User: The target is phosphoribosylpyrophosphate synthetase from Bacteroidota: MEKTNMDSLVTVLAAVEKLGFQSQFEVNGKNLVSLKTDQHFLSTEVKIAHYYRFEGESSPDDSSIMYAIECNTGEKGTLIDGYGPSANLETANFITTVNSIKK

The starting nanobody, numbered sequentially like the target, is: EVQLVESGGGVVQPGGSLRLSCAASGSISSFLNMYWYRQAAGIERELIATINDDGSTKYVDSVKGRFTISRDNSENTMYLQMNSLRAEDTGLYYCAANRFLEGEFEVYWGQGTLVTVSS

Expert: Every structure and binding effect here is inferred by computation, not observed.

User: The first trial makes four CDR3 substitutions: G to E at position 103, E to L at 106, V to N at 107 and Y to E at 108. Do they favour binding?

Expert: They are predicted to favour it, and this variant becomes the parent, the design that further trials build on. V107 only rests against target T96, whereas N107 also hydrogen-bonds to the target backbone at I95, T96 and V98. L106 meets target K102. These contacts plausibly help, though no substitution is isolated.

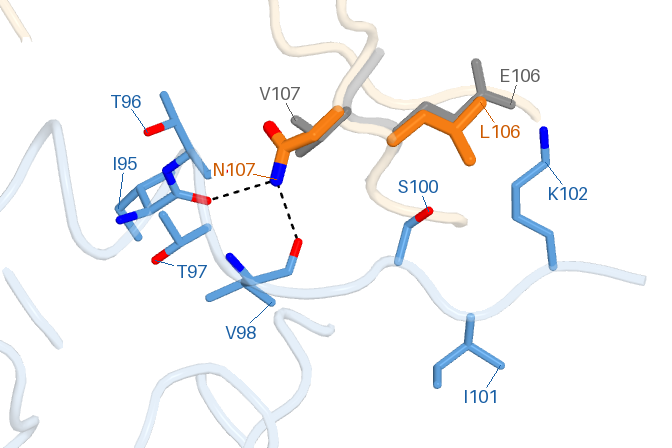
V to N at 107 and E to L at 106 (old gray, new orange) near target I95, T96 and K102 (blue). These views use one predicted model apiece and draw its polar contacts as dashes; the text follows the consensus of the predictions, so the two can differ.

User: True or false: K to Q at position 58 with E to G at 104 favours binding.

Expert: False; the pair is predicted to disfavour it strongly, and no reliable pose emerges. The parent's K58 hydrogen-bonds to the backbone of target P85 and A87, while E104 only grazes the target, so position 58 is the likelier cause.

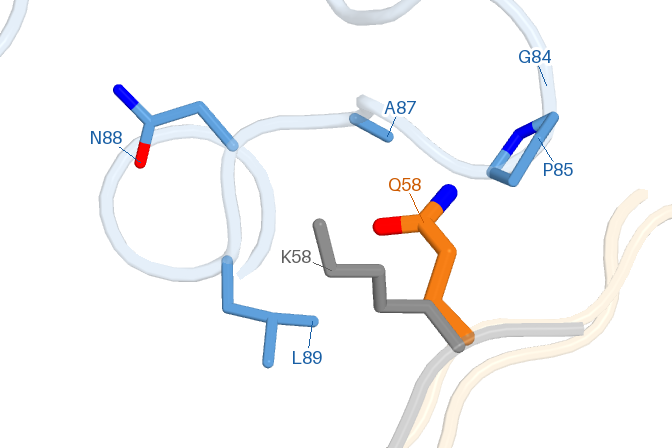
K to Q at 58 near target P85, A87 and L89.

User: Do L to V at position 32 and F to S at 100 make the association less stable?

Expert: Yes, far less stable in the prediction, with no dependable pose. L32 lies against target Y51 and I65, and F100 covers target I48 through Y51. Smaller side chains probably leave this largely nonpolar patch unfilled.

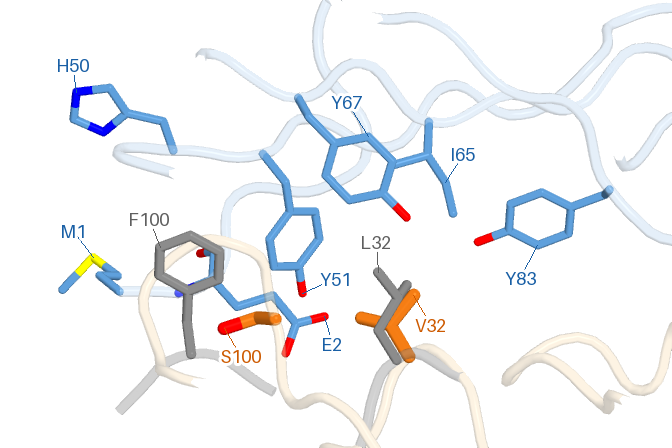
F to S at 100 and L to V at 32, overlaid on the parent's pose near target H50, Y51 and I65.

User: What happens with N to Y at position 33 and N to W at 52?

Expert: Predicted binding decreases. Y33 gains a hydrogen bond to target Y67, but W52 gives up the one N52 makes to the backbone of target G84. Binder L32 also leaves target I65, suggesting that the added bulk disturbs its neighbours.

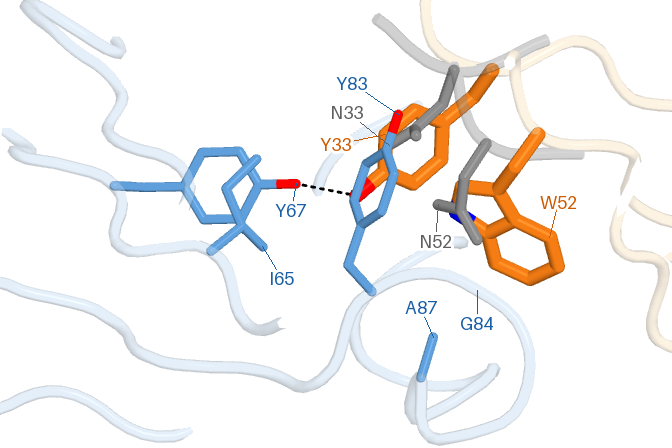
N to W at 52 and N to Y at 33 near target Y67, Y83 and G84.

User: Is binding tighter or looser with S to G at position 56, K to T at 58, Y to Q at 59 and N to G at 107?

Expert: Much looser, as computed, and the binder cannot be placed confidently. S56 and Y59 hardly reach the target, so losing the K58 and N107 side chains, which both bond to its backbone, probably matters more.

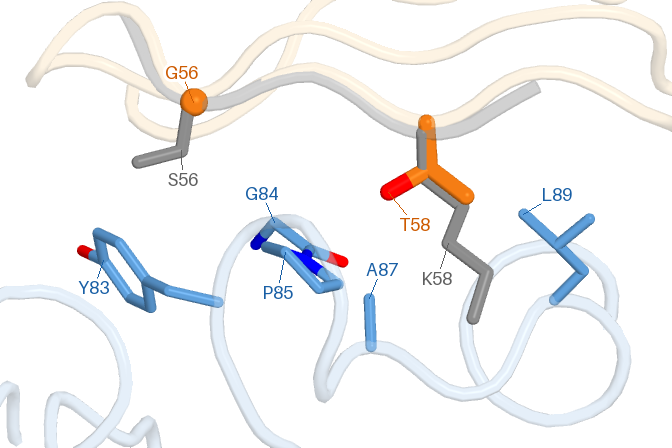
K to T at 58 and S to G at 56, overlaid on the parent's pose near target G84, P85 and A87.

User: Is binding better after T to A at position 57 and K to R at 58?

Expert: Yes, it is predicted to be better, and this is the new parent. R58 trades lysine's backbone hydrogen bonds for a salt bridge with target D81, perhaps through its longer reach, and still lies against target L89. A57 loses only glancing contacts.

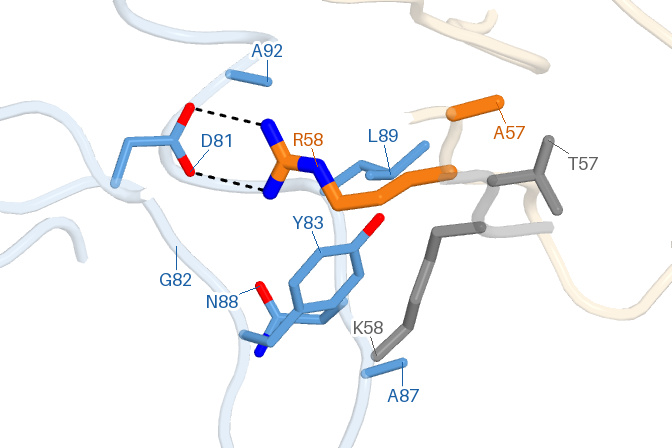
K to R at 58 and T to A at 57 near target D81 and L89.

User: Do D to R at position 54 and E to Y at 108 favour or disfavour binding?

Expert: They favour modelled binding, and both join the parent. D54 hydrogen-bonds to target S63, whereas R54 forms a salt bridge with target D62, despite the like charge of target R53 nearby. The restored Y108 only brushes target I101, so the gain may come from removing an acid near D62.

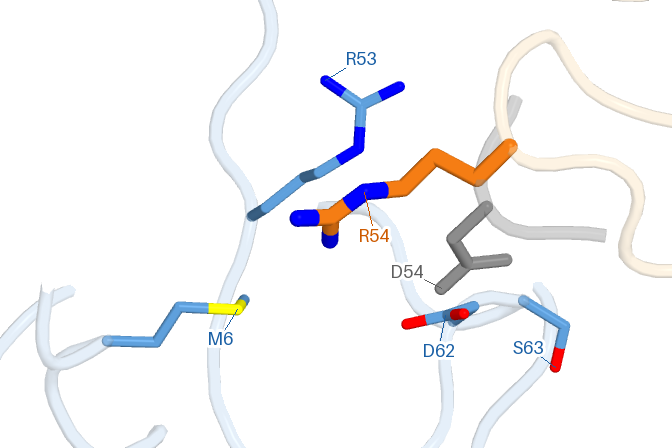
D to R at 54 near target R53, D62 and S63.

User: True or false: binding benefits from L to K at position 32, D to I at 53, R to W at 58 and F to H at 100.

Expert: False; it is predicted to suffer badly, with no credible pose. The salt bridges to target R53 and D81 lose their binder partners, and two hydrophobic residues beside target Y51 turn polar. Any of these could contribute.

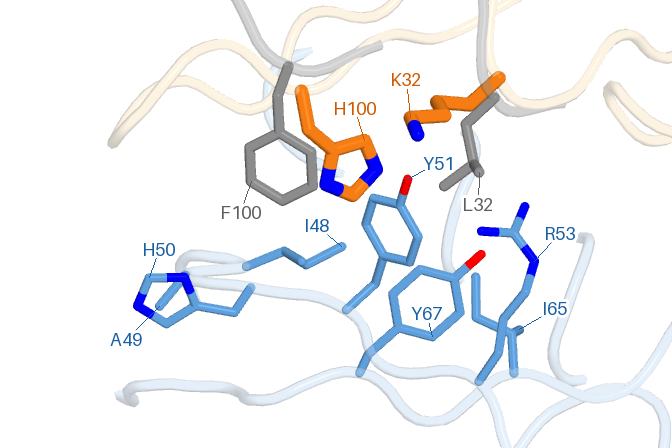
F to H at 100 and L to K at 32, overlaid on the parent's pose near target I48, Y51 and I65.

User: Do R to Q at position 54 and N to T at 107 destabilise the association?

Expert: No, computed stability is about the same, and the parent stays. Q54 loses the salt bridge to target D62, which suggests that bridge is dispensable. T107 lacks asparagine's side-chain hydrogen bonds but keeps the backbone pairing with target N99 and I101.

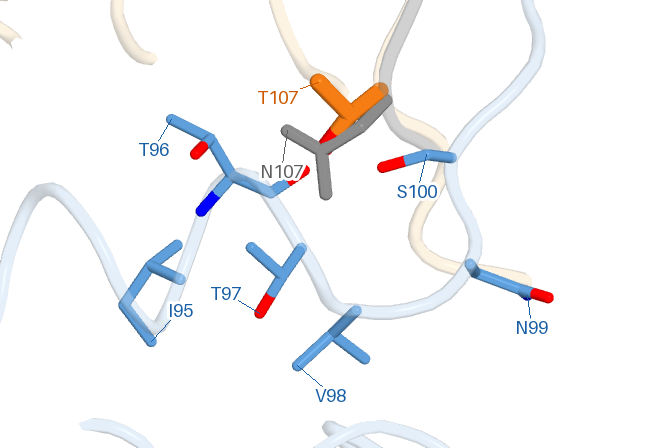
N to T at 107 near target I95, T96 and N99.

User: What follows from R to E at position 54, R to Q at 58, L to E at 106 and N to V at 107?

Expert: Predicted binding drops sharply, and the pose shifts. E54 pairs with target R53 but sits near target E55, another acid. Q58 loses the bridge to target D81, E106 leaves target I101, and V107 keeps none of N107's hydrogen bonds.

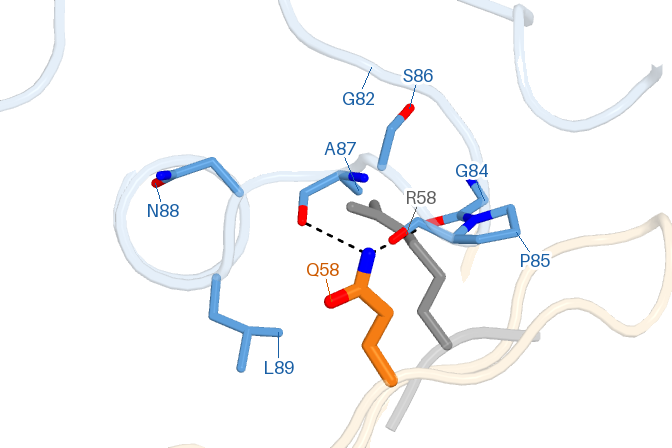
R to Q at 58 near target G84, P85 and A87.

User: Tighter or looser with R to W at position 58 and F to Y at 105?

Expert: Far looser, by prediction. W58 touches target N88 but cannot replace the salt bridge to target D81. Y105 adds a hydrogen bond to the backbone of target I95 while leaving target Y67. The new contacts apparently fail to cover the losses.

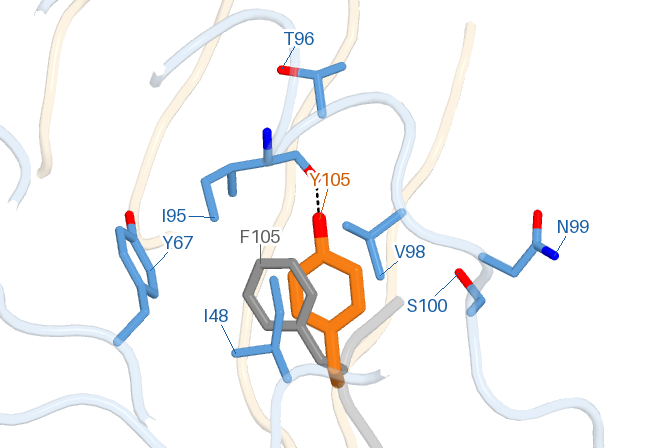
F to Y at 105 near target I48, Y67 and I95.

User: Is binding better after L to F at position 32 and Y to M at 108?

Expert: No, it is expected to be worse. F32 keeps leucine's partners and adds target R53, but binder N33 loses its hydrogen bond to target Y67, possibly through crowding. M108 gives up only a faint contact.

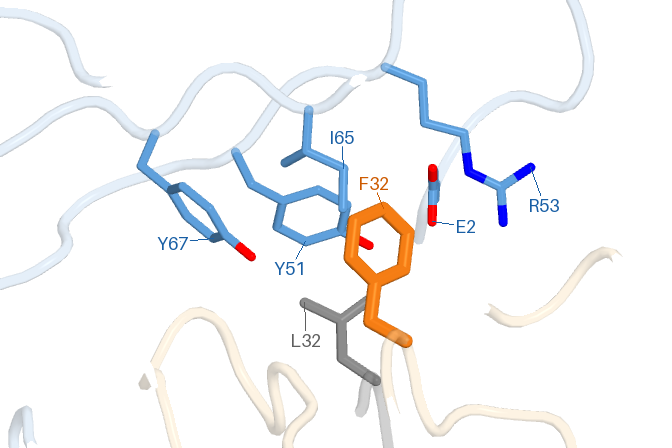
L to F at 32 near target Y51, R53 and I65.

User: Comment on L to D at position 106 with N to W at 107.

Expert: The pair strongly disfavours predicted binding. D106 loses leucine's contact with target I101. W107 still touches target T96 and S100 but makes no hydrogen bonds, so its ring may keep the two backbones apart.

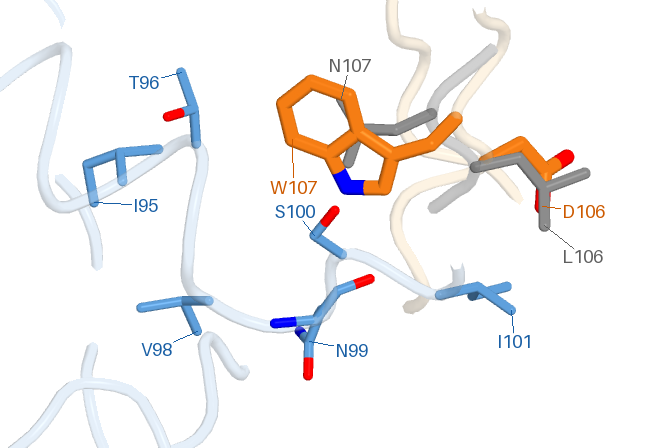
N to W at 107 and L to D at 106 near target T96 and I101, with the parent overlaid on the new pose.

User: True or false: N to L at position 52 with N to M at 107 favours binding.

Expert: False; modelled binding weakens. L52 exchanges a hydrogen bond to the backbone of target D62 for contact with target S63 and I65, and M107 retains only target T96. Nonpolar contact seems a poor replacement for these bonds.

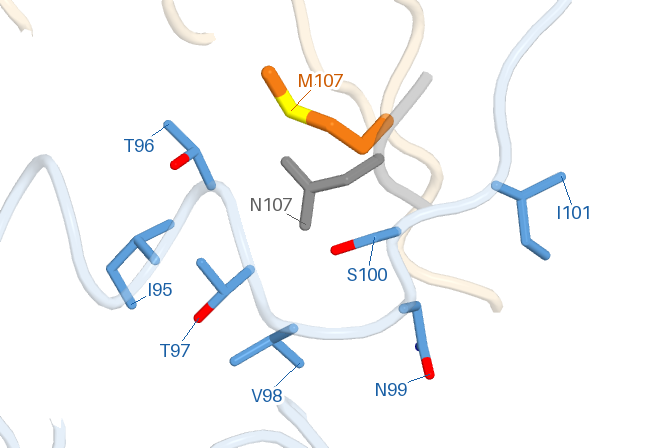
N to M at 107 near target T96, N99 and I101.

User: Do R to K at position 58 and N to S at 107 make the complex less stable?

Expert: Yes, it is predicted to be much less stable. K58 reaches the backbone of target P85 instead of target D81, while S107 preserves the backbone pairing. The lost salt bridge is a plausible cause, though it may not explain so large a drop.

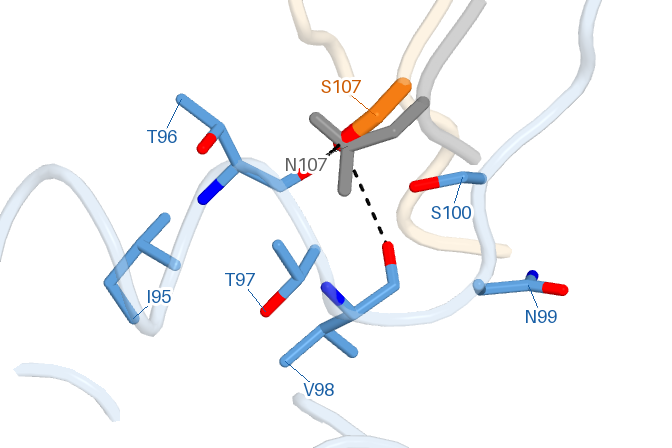
N to S at 107 near target T96, V98 and N99.

User: What happens with S to G at position 56 and F to L at 105?

Expert: Computed binding decreases. L105 keeps target I48 but loses target Y67 and I95, which the larger ring spans. G56 also gives up most of serine's contact with target D62 and S63, so either could be responsible.

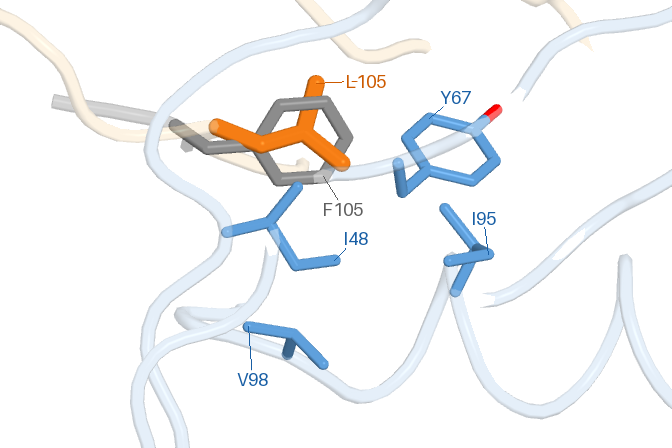
F to L at 105 near target I48, Y67 and I95.

User: Is the variant with N to L at position 98 and E to T at 104 tighter or looser?

Expert: Much looser in the prediction. Neither position has much target contact before or after, so direct contacts do not explain it. Binder F100 loses target I48 and A49, and F105 loses target I95, hinting at a reshaped CDR3.

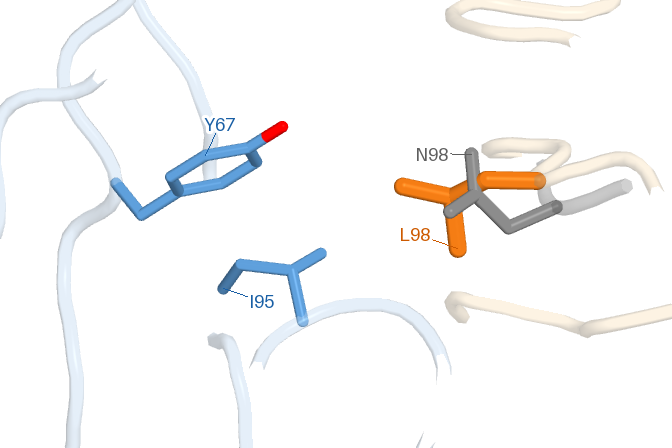
N to L at 98 near target Y67 and I95.

User: Is binding better after F to L at position 100 and N to D at 107?

Expert: No, it is predicted to be far worse. Of the stretch F100 covers, L100 retains only target Y51. D107 loses all of N107's hydrogen bonds, perhaps because aspartate cannot donate to backbone carbonyls.

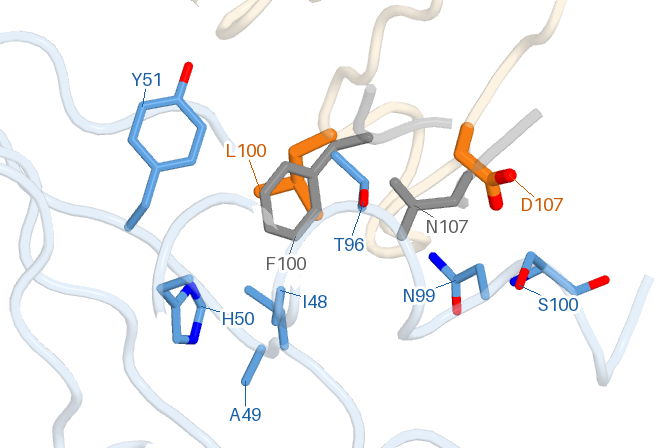
N to D at 107 and F to L at 100 near target Y51 and N99.

User: Which design ranks highest overall?

Expert: The variant from the seventh trial: EVQLVESGGGVVQPGGSLRLSCAASGSISSFLNMYWYRQAAGIERELIATINDRGSARYVDSVKGRFTISRDNSENTMYLQMNSLRAEDTGLYYCAANRFLEEEFLNYWGQGTLVTVSS

It differs from the start by R54, A57, R58, E103, L106 and N107. It is predicted to bind far better, with moderate confidence in the modelled interface.

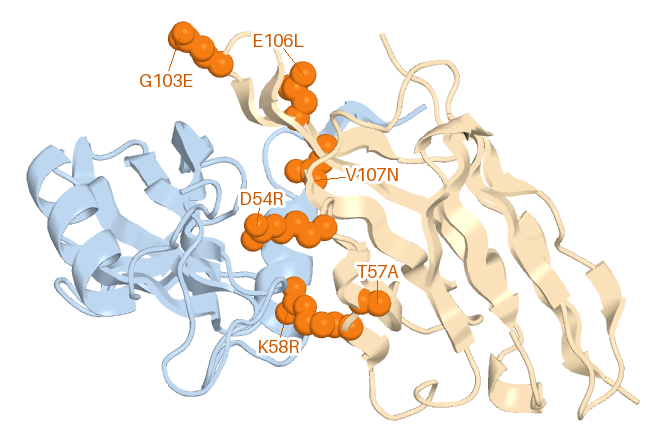
The final complex, target pale blue and binder pale orange, with side chains that differ from the start as orange spheres.

User: What does this target want from a binder?

Expert: The predictions favour hydrophobic cover around target I48, Y51, I65 and I95, supplied by binder L32, F100 and F105. At 107 they favour a compact, neutral polar residue, asparagine or perhaps threonine, whose backbone pairs with target N99 and I101, with L106 alongside. In CDR2 they favour R58 facing target D81 and retain D53 facing target R53, while 54 appears to accept arginine or glutamine. Framework Y37 and L47 sit on the target helix around N93, though no trial varies them.

They disfavour variants that resize the hydrophobic anchors or make them polar, replace R58, put an acid at 106, or place bulky or acidic residues at 107. Replacing N52 with a hydrophobe, or changing N98 and E104 together, also looks risky. Because every trial combines substitutions, each single-position preference remains an inference.